# Substitutions in a minibinder against a Janibacter RNA methyltransferase

The target is an RNA methyltransferase from Janibacter.

Target sequence: MAYDEVLARRIRQLLADQPGTTERAMFGGLGFMVEGHLAVAAGSRGALMVRADETDGAHPLLAPMQMRGRTMSGWYETAAGAEIADDVLAELVEMALRRVATLPPKG

Starting binder sequence: QSADEIVKSMASYKDMNRLMKAFEKAFDLLVKENGGDAEKAARLALKKVKEFIPHMDTDPMLAAAKELVKEAQ

Modelled complex:
């Protein structure tokens, strides 16, 4: 049981009309790739990883991911066990799509 | 335990925290093996991840590696 399957289905539905979306199994999660870039990932027990610009990353439900206490710029997570309302999840996915749209496509 | 063995073991981890701690450990060994050159160690660590775990997107690891290099400097 590596990732929250209900969360993954909710993300998949939100991305149903997004061109260039693929899924990639990841450690403890399911990554959603858009134009070859990881946009969001469903982790265990409702945890979500979100790629976003710094302005969007200030969202109240997001905390910056860290390496040895240093912020990993552009990468955010929600707390494990957090309940995410449908409209909030749509906001977070849209943040990731805005971020990925600024990146050159991966071949 | 070598950096290769650490990175290969990451393929079996089931949570991101354990995975990121393993990446950190591989980086530290590579710094030591490469005369303290943190930028080279980061490139080698990422190369090993791509080699041993080719299906994993490395963009989060790239962000982590950048912070590890900054700390070492």
């Amino acid at each position: 049981m590596a990732y929250d399957e209900v969360l993954a289905r909710r993300i998949r539905q939100l991305l149903a009309d997004q061109p260039g979306t693929t899924e990639r199994a990841m450690f403890g999660g399911l990554g959603f790739m858009v134009e070859g870039h990881l946009a969001v990932a469903a982790g265990s027990r409702g945890a979500l990883m979100v790629r976003a610009d710094e302005t969007d990353g200030a969202h109240p439900l997001l905390a910056p991911m860290q390496m040895r206490g240093r912020t990993m710029s552009g990468w955010y997570e929600t707390a494990a066990g957090a309940e995410i309302a449908d409209d909030v999840l749509a906001e977070l996915v849209e943040m990731a799509l805005r971020r990925v749209a600024t990146l050159p496509p991966k071949g | 335990q070598s950096a290769d063995e650490i990175v290969k073991s990451m393929a079996s981890y089931k949570d991101m925290n354990r995975l990121m701690k393993a990446f950190e450990k591989a980086f530290d060994l590579l710094v030591k093996e490469n005369g303290g050159d943190a930028e080279k160690a980061a490139r080698l660590a990422l190369k090993k991840v791509k080699e041993f775990i080719p299906h994993m997107d490395t963009d989060p690891m790239l962000a982590a590696a950048k912070e590890l290099v900054k700390e070492a400097q």

All structures here, and all gains or losses in binding, are computed rather than measured.

1. The starting binder is the first parent sequence, meaning the best design so far. Its Lys70, in helix 4, lies against the similarly charged target Arg70. Is binding impaired by Lys70Glu? No, it is predicted to be preserved, and the parent sequence stays. Glu70 forms a salt bridge with that arginine, but charge pairs exposed to water often contribute little, which may apply here.

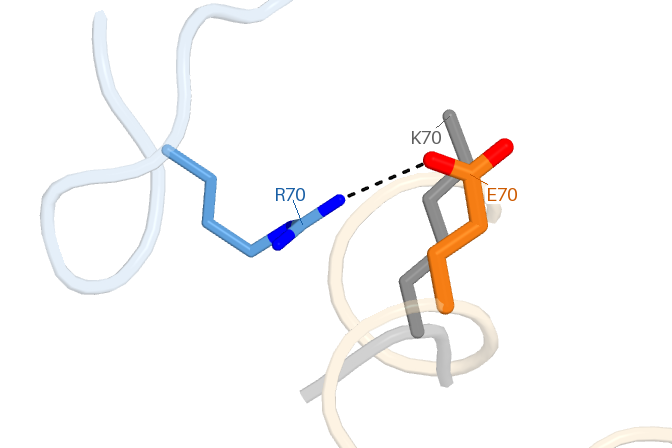
Lys70Glu beside target Arg70, with the old side chain in gray, the new one in orange and target residues in blue. In every panel, a dashed line is a polar contact in that particular model; the text goes by what most predictions agree on, which may be fewer bonds.

2. Binder Glu71, in helix 4, rests against target Arg68 and forms a salt bridge with it. Does the Glu71Phe candidate outperform the parent sequence at binding? No, it is predicted to underperform. No reliable bound arrangement emerges, possibly because a phenyl ring cannot replace the charge pairing.

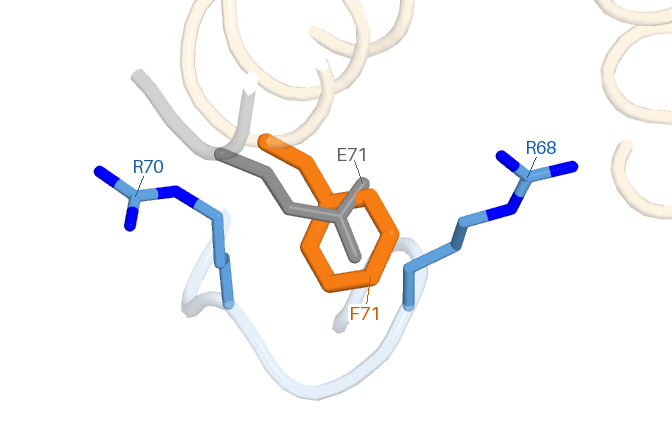
Glu71Phe with target Arg68 and Arg70.

3. Binder Ile53 sits in a loop and has no consistent contact with the target. Is weaker binding predicted for Ile53Glu? No, comparable binding is expected, and the substitution is not kept. Glu53 reaches target Phe27, but a charged side chain probably gains little from that nonpolar ring.

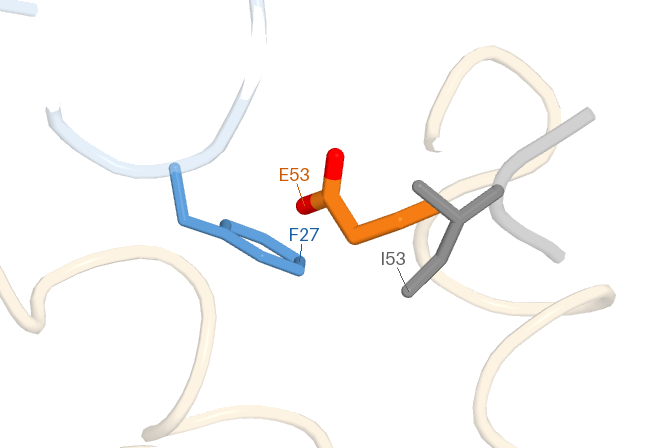
Ile53Glu with target Phe27.

4. Binder Ala64, in helix 4, nestles against target Met67 and Met72. Does Ala64Ile favour binding or disfavour it? The prediction is that it disfavours binding. The complex cannot be modelled with confidence, and a plausible reason is that the methionines leave too little room for a branched side chain.

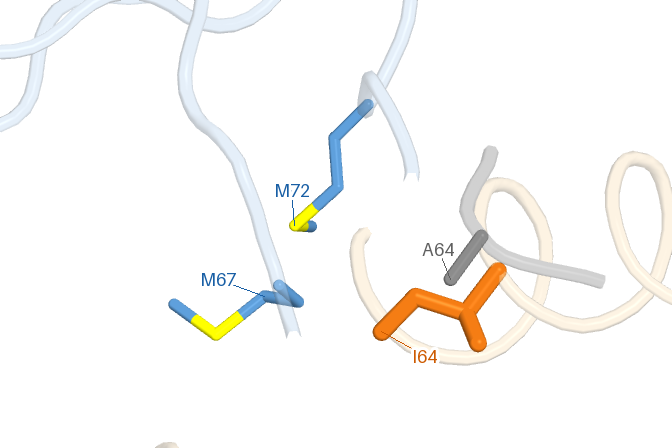
Ala64Ile with target Met67 and Met72.

5. Met56, in a binder loop, touches target Phe27. Is the Met56Trp candidate expected to bind more tightly than the parent sequence? Yes, it is predicted to bind far more tightly, and it becomes the parent sequence. Trp56 contacts target Met26 as well as Phe27. Binder His55 and Asp57 gain hydrogen bonds to the backbone of target Ala25 and Leu38 respectively, and binder Lys14 meets target Ala2, while binder Glu71 loses its packing against target Arg68. The broad indole ring probably buries more nonpolar surface and settles the surrounding loop.

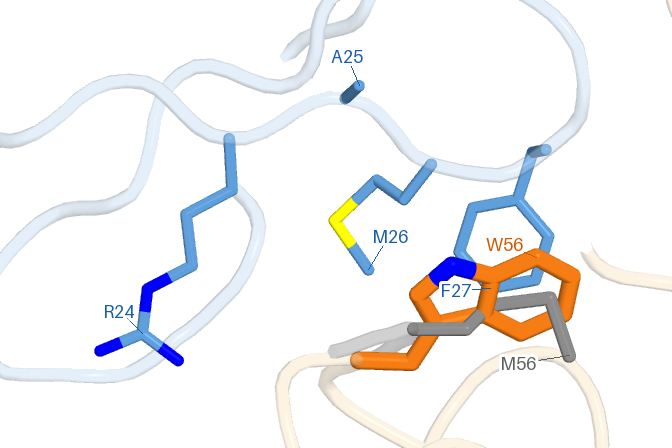
Met56Trp with target Arg24, Ala25, Met26 and Phe27.

6. In the same loop, binder Asp57 touches target Met33 and Leu38, hydrogen bonds to the Leu38 backbone and forms a salt bridge with target Lys106. Is binding impaired by Asp57Pro? Yes, severely, according to the prediction. Pro57 lies against target Arg24, Met26 and Met33, but the aspartate's polar contacts vanish, as does the hydrogen bond from binder His55 to target Ala25. Nonpolar contact seems a poor replacement, and proline may also distort the loop.

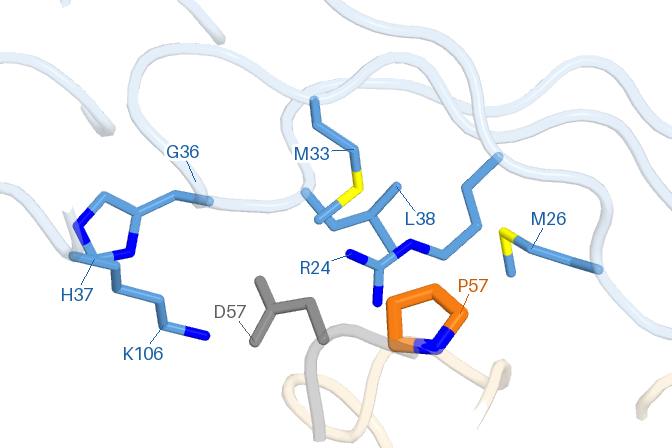
Asp57Pro with target Arg24, Met26, Met33, Leu38 and Lys106.

7. Binder Leu19, in helix 2, leans on target Phe27. Does the Leu19Gly candidate outperform the parent sequence? No, its computed binding is weaker. Gly19 only grazes the ring, and binder Pro60 loses contact with it. Removing the side chain probably uncovers part of this hydrophobic patch, and glycine may loosen the helix.

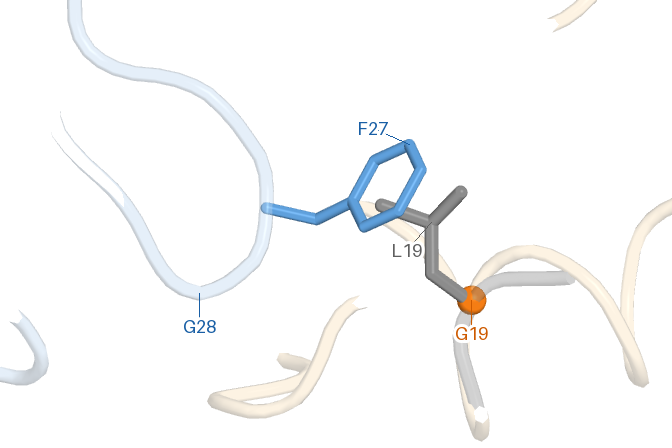
Leu19Gly with target Phe27 and Gly28.

8. Binder Asp15, in a loop, brushes target Gly28, and the binder's own Phe27, in helix 2, just reaches target Arg68. Would the Asp15Pro/Phe27Val candidate be expected to bind less well than the parent sequence? Yes, much weaker binding is predicted. Neither new residue keeps a steady hold on the target, and binder His55 loses its hydrogen bond to target Ala25. The faint original contacts hardly explain so large a drop. The binder's fold may suffer, but neither substitution can be singled out.

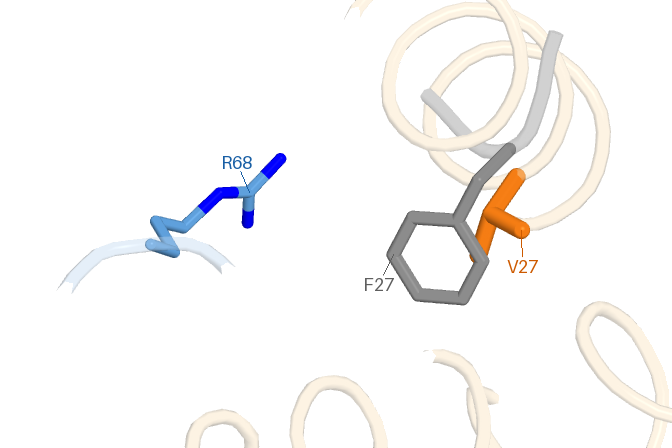
The binder's Phe27Val substitution with target Arg68.

9. Binder Ala63, in helix 4, sits against target Met72. Does Ala63Leu favour binding or disfavour it? It strongly disfavours predicted binding. The candidate has no dependable placement on the target, which suggests that leucine is too large for a spot where the helix approaches closely.

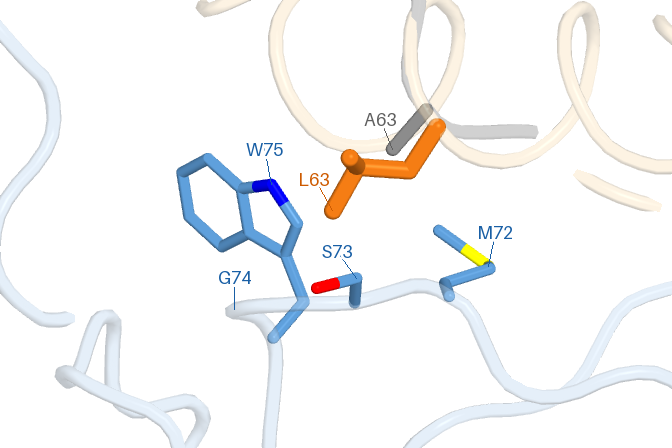
Ala63Leu laid onto the parent sequence's pose, with target Met72, Ser73, Gly74 and Trp75.

10. Binder Asp28, in helix 2, forms a salt bridge with target Arg68. Is the Asp28Leu candidate predicted to bind more tightly than the parent sequence? No, binding is expected to be far weaker. The modelled complex is too uncertain to assign contacts. Leucine cannot pair with arginine's charge, so the salt bridge may be an important anchor.

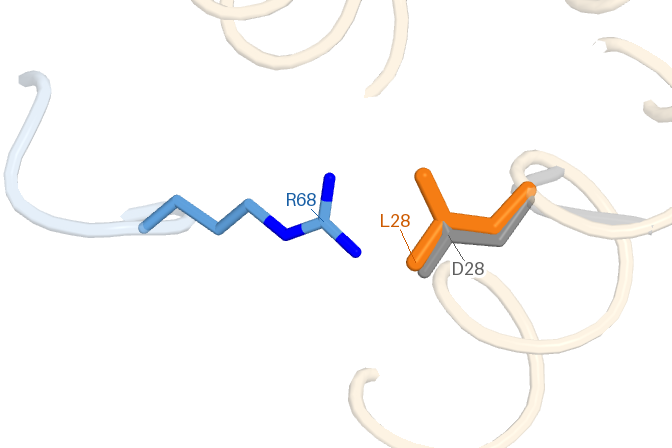
Asp28Leu laid onto the parent sequence's pose, with target Arg68.

11. Binder Asp57 engages target Met33, Leu38 and Lys106, while binder Ala63 meets target Met72. Is binding impaired by Asp57Trp/Ala63Gln? Yes, a large loss is predicted, and no convincing complex forms. Lost polar contacts at binder position 57 and crowding at 63 would both fit the earlier candidates, but their shares cannot be separated.

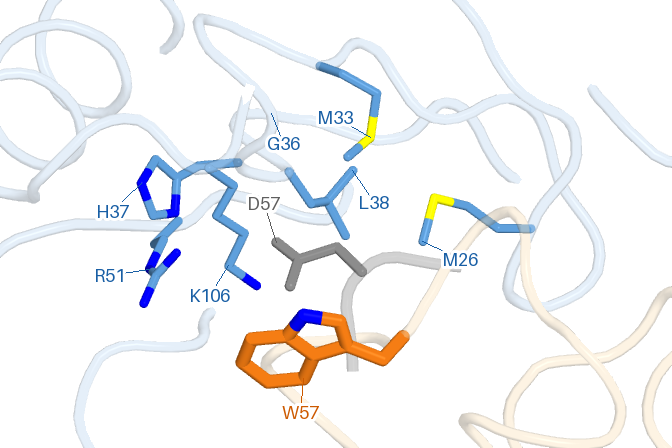
Asp57Trp laid onto the parent sequence's pose, with target Met26, Met33, Leu38, Arg51 and Lys106.

12. Binder Glu24, in helix 2, lies along target Met67 and Arg68, forming a salt bridge with the latter. Does the Glu24Met candidate outperform the parent sequence at binding? No, it is predicted to underperform by a wide margin. With no trustworthy bound structure, contacts cannot show whether the trouble is the missing charge or the methionine itself.

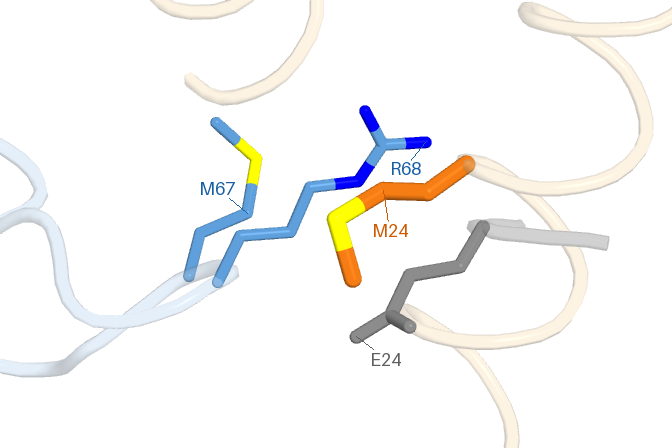
Glu24Met with target Met67 and Arg68.

13. Binder Met61, in helix 4, contacts target Phe27. Would weaker binding be expected from Met61Leu? No, better binding is predicted, and this candidate becomes the parent sequence. Leu61 touches the same ring, so the contacts alone do not explain the gain. Leucine is less flexible than methionine and may give up less freedom on binding.

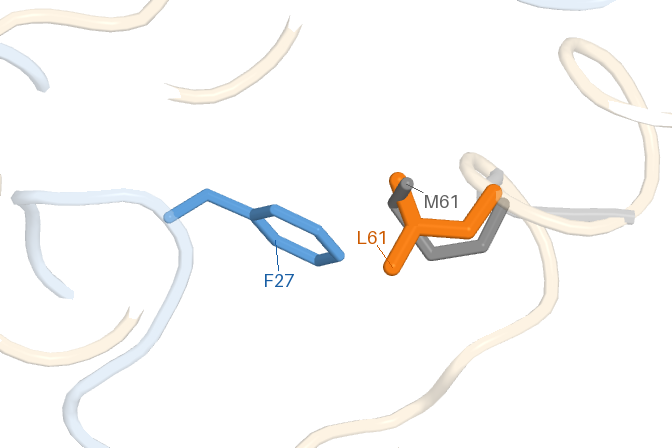
Met61Leu with target Phe27.

14. Binder Met16, in helix 2, fits against target Phe27, Met49 and Met65. Does Met16Ser favour binding or disfavour it? It disfavours modelled binding heavily. Ser16 scarcely reaches target Phe27 and misses both methionines, and the hydrogen bond between binder His55 and target Ala25 disappears. A short polar side chain presumably leaves this hydrophobic surface unfilled.

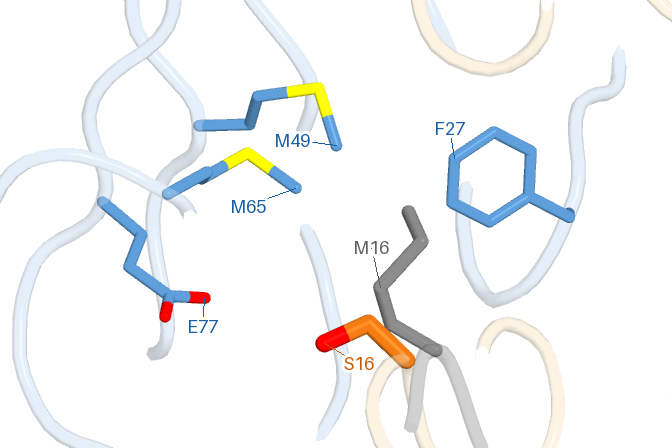
Met16Ser with target Phe27, Met49, Met65 and Glu77.

15. The binder's loop residue Trp56 spans target Met26 and Phe27. With Leu61 now present in the binder, is the Trp56Met candidate expected to bind more tightly than the parent sequence? No, predicted binding is weaker, so tryptophan stays. Met56 keeps contact with target Phe27 but not Met26, supporting the idea that the larger ring's reach matters.

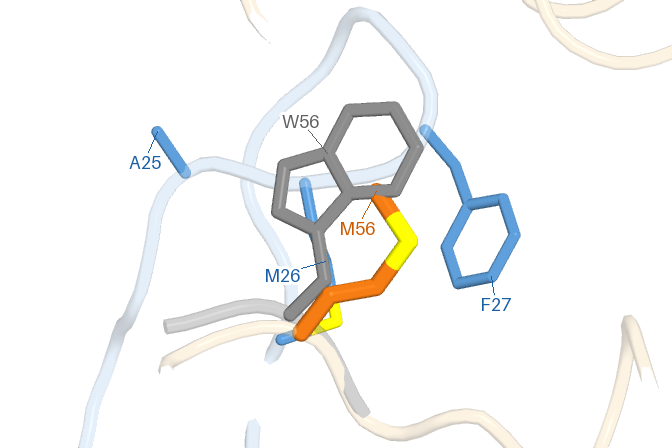
Trp56Met with target Ala25, Met26 and Phe27.

16. Binder Tyr13, in a loop, skims target Gly28, while binder Glu24 touches target Met67 and pairs with target Arg68. Is binding impaired by Tyr13Ile/Glu24Ala? Not at all; it is predicted to be enhanced, and both substitutions are kept. Ile13 lightly touches target Phe27 and Gly28. Ala24 gives up target Arg68 but stays against Met67, which binder Glu67 now also reaches. Neither substitution can take the credit alone. The salt bridge from binder position 24 does appear dispensable here, so Glu24Met may have suffered from placing a long nonpolar chain where a small one is tolerated.

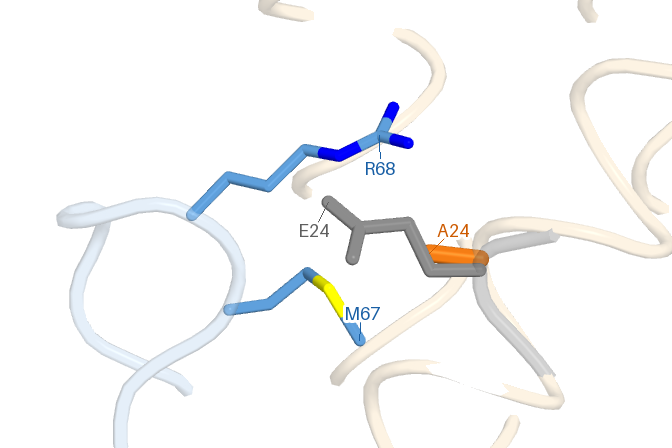
Glu24Ala with target Met67 and Arg68.

The best design overall carries Tyr13Ile/Glu24Ala/Met56Trp/Met61Leu. It is predicted to bind far better than the starting binder, and its interface is modelled with confidence.

Final binder sequence: QSADEIVKSMASIKDMNRLMKAFAKAFDLLVKENGGDAEKAARLALKKVKEFIPHWDTDPLLAAAKELVKEAQ

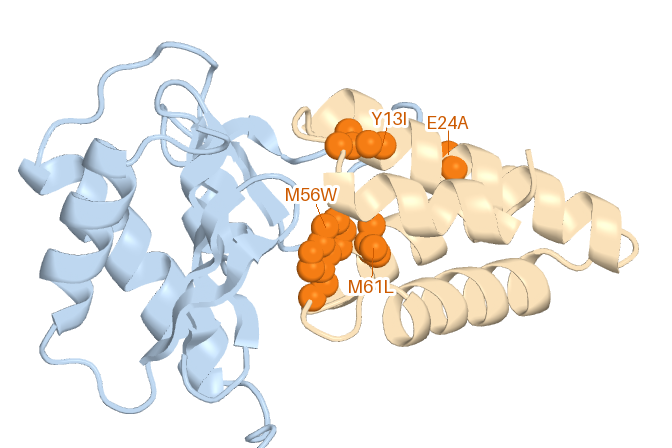
The whole final complex, with the target in pale blue, the binder in pale orange and the side chains that differ from the start as orange spheres.

The predictions favour a binder that surrounds target Phe27 with substantial hydrophobic side chains: methionine at binder position 16, leucine at 19 and 61, and tryptophan at 56, which also reaches target Met26. Facing target Met67 and Met72, they favour small residues, with alanine at binder positions 63 and 64. Alanine also suits position 24, at least alongside isoleucine at 13.

Among polar contacts, the predictions favour keeping binder Asp28 and Glu71 opposite target Arg68, and binder Asp57 beside target Lys106 and the Leu38 backbone. Adding glutamate at binder position 53 or 70 brings no predicted benefit. The binder changes to avoid are shrinking the hydrophobic residues at 16, 19 and 56, enlarging the alanines at 63 and 64, making the acids at 28, 57 and 71 nonpolar, placing methionine at 24, and combining proline at 15 with valine at 27.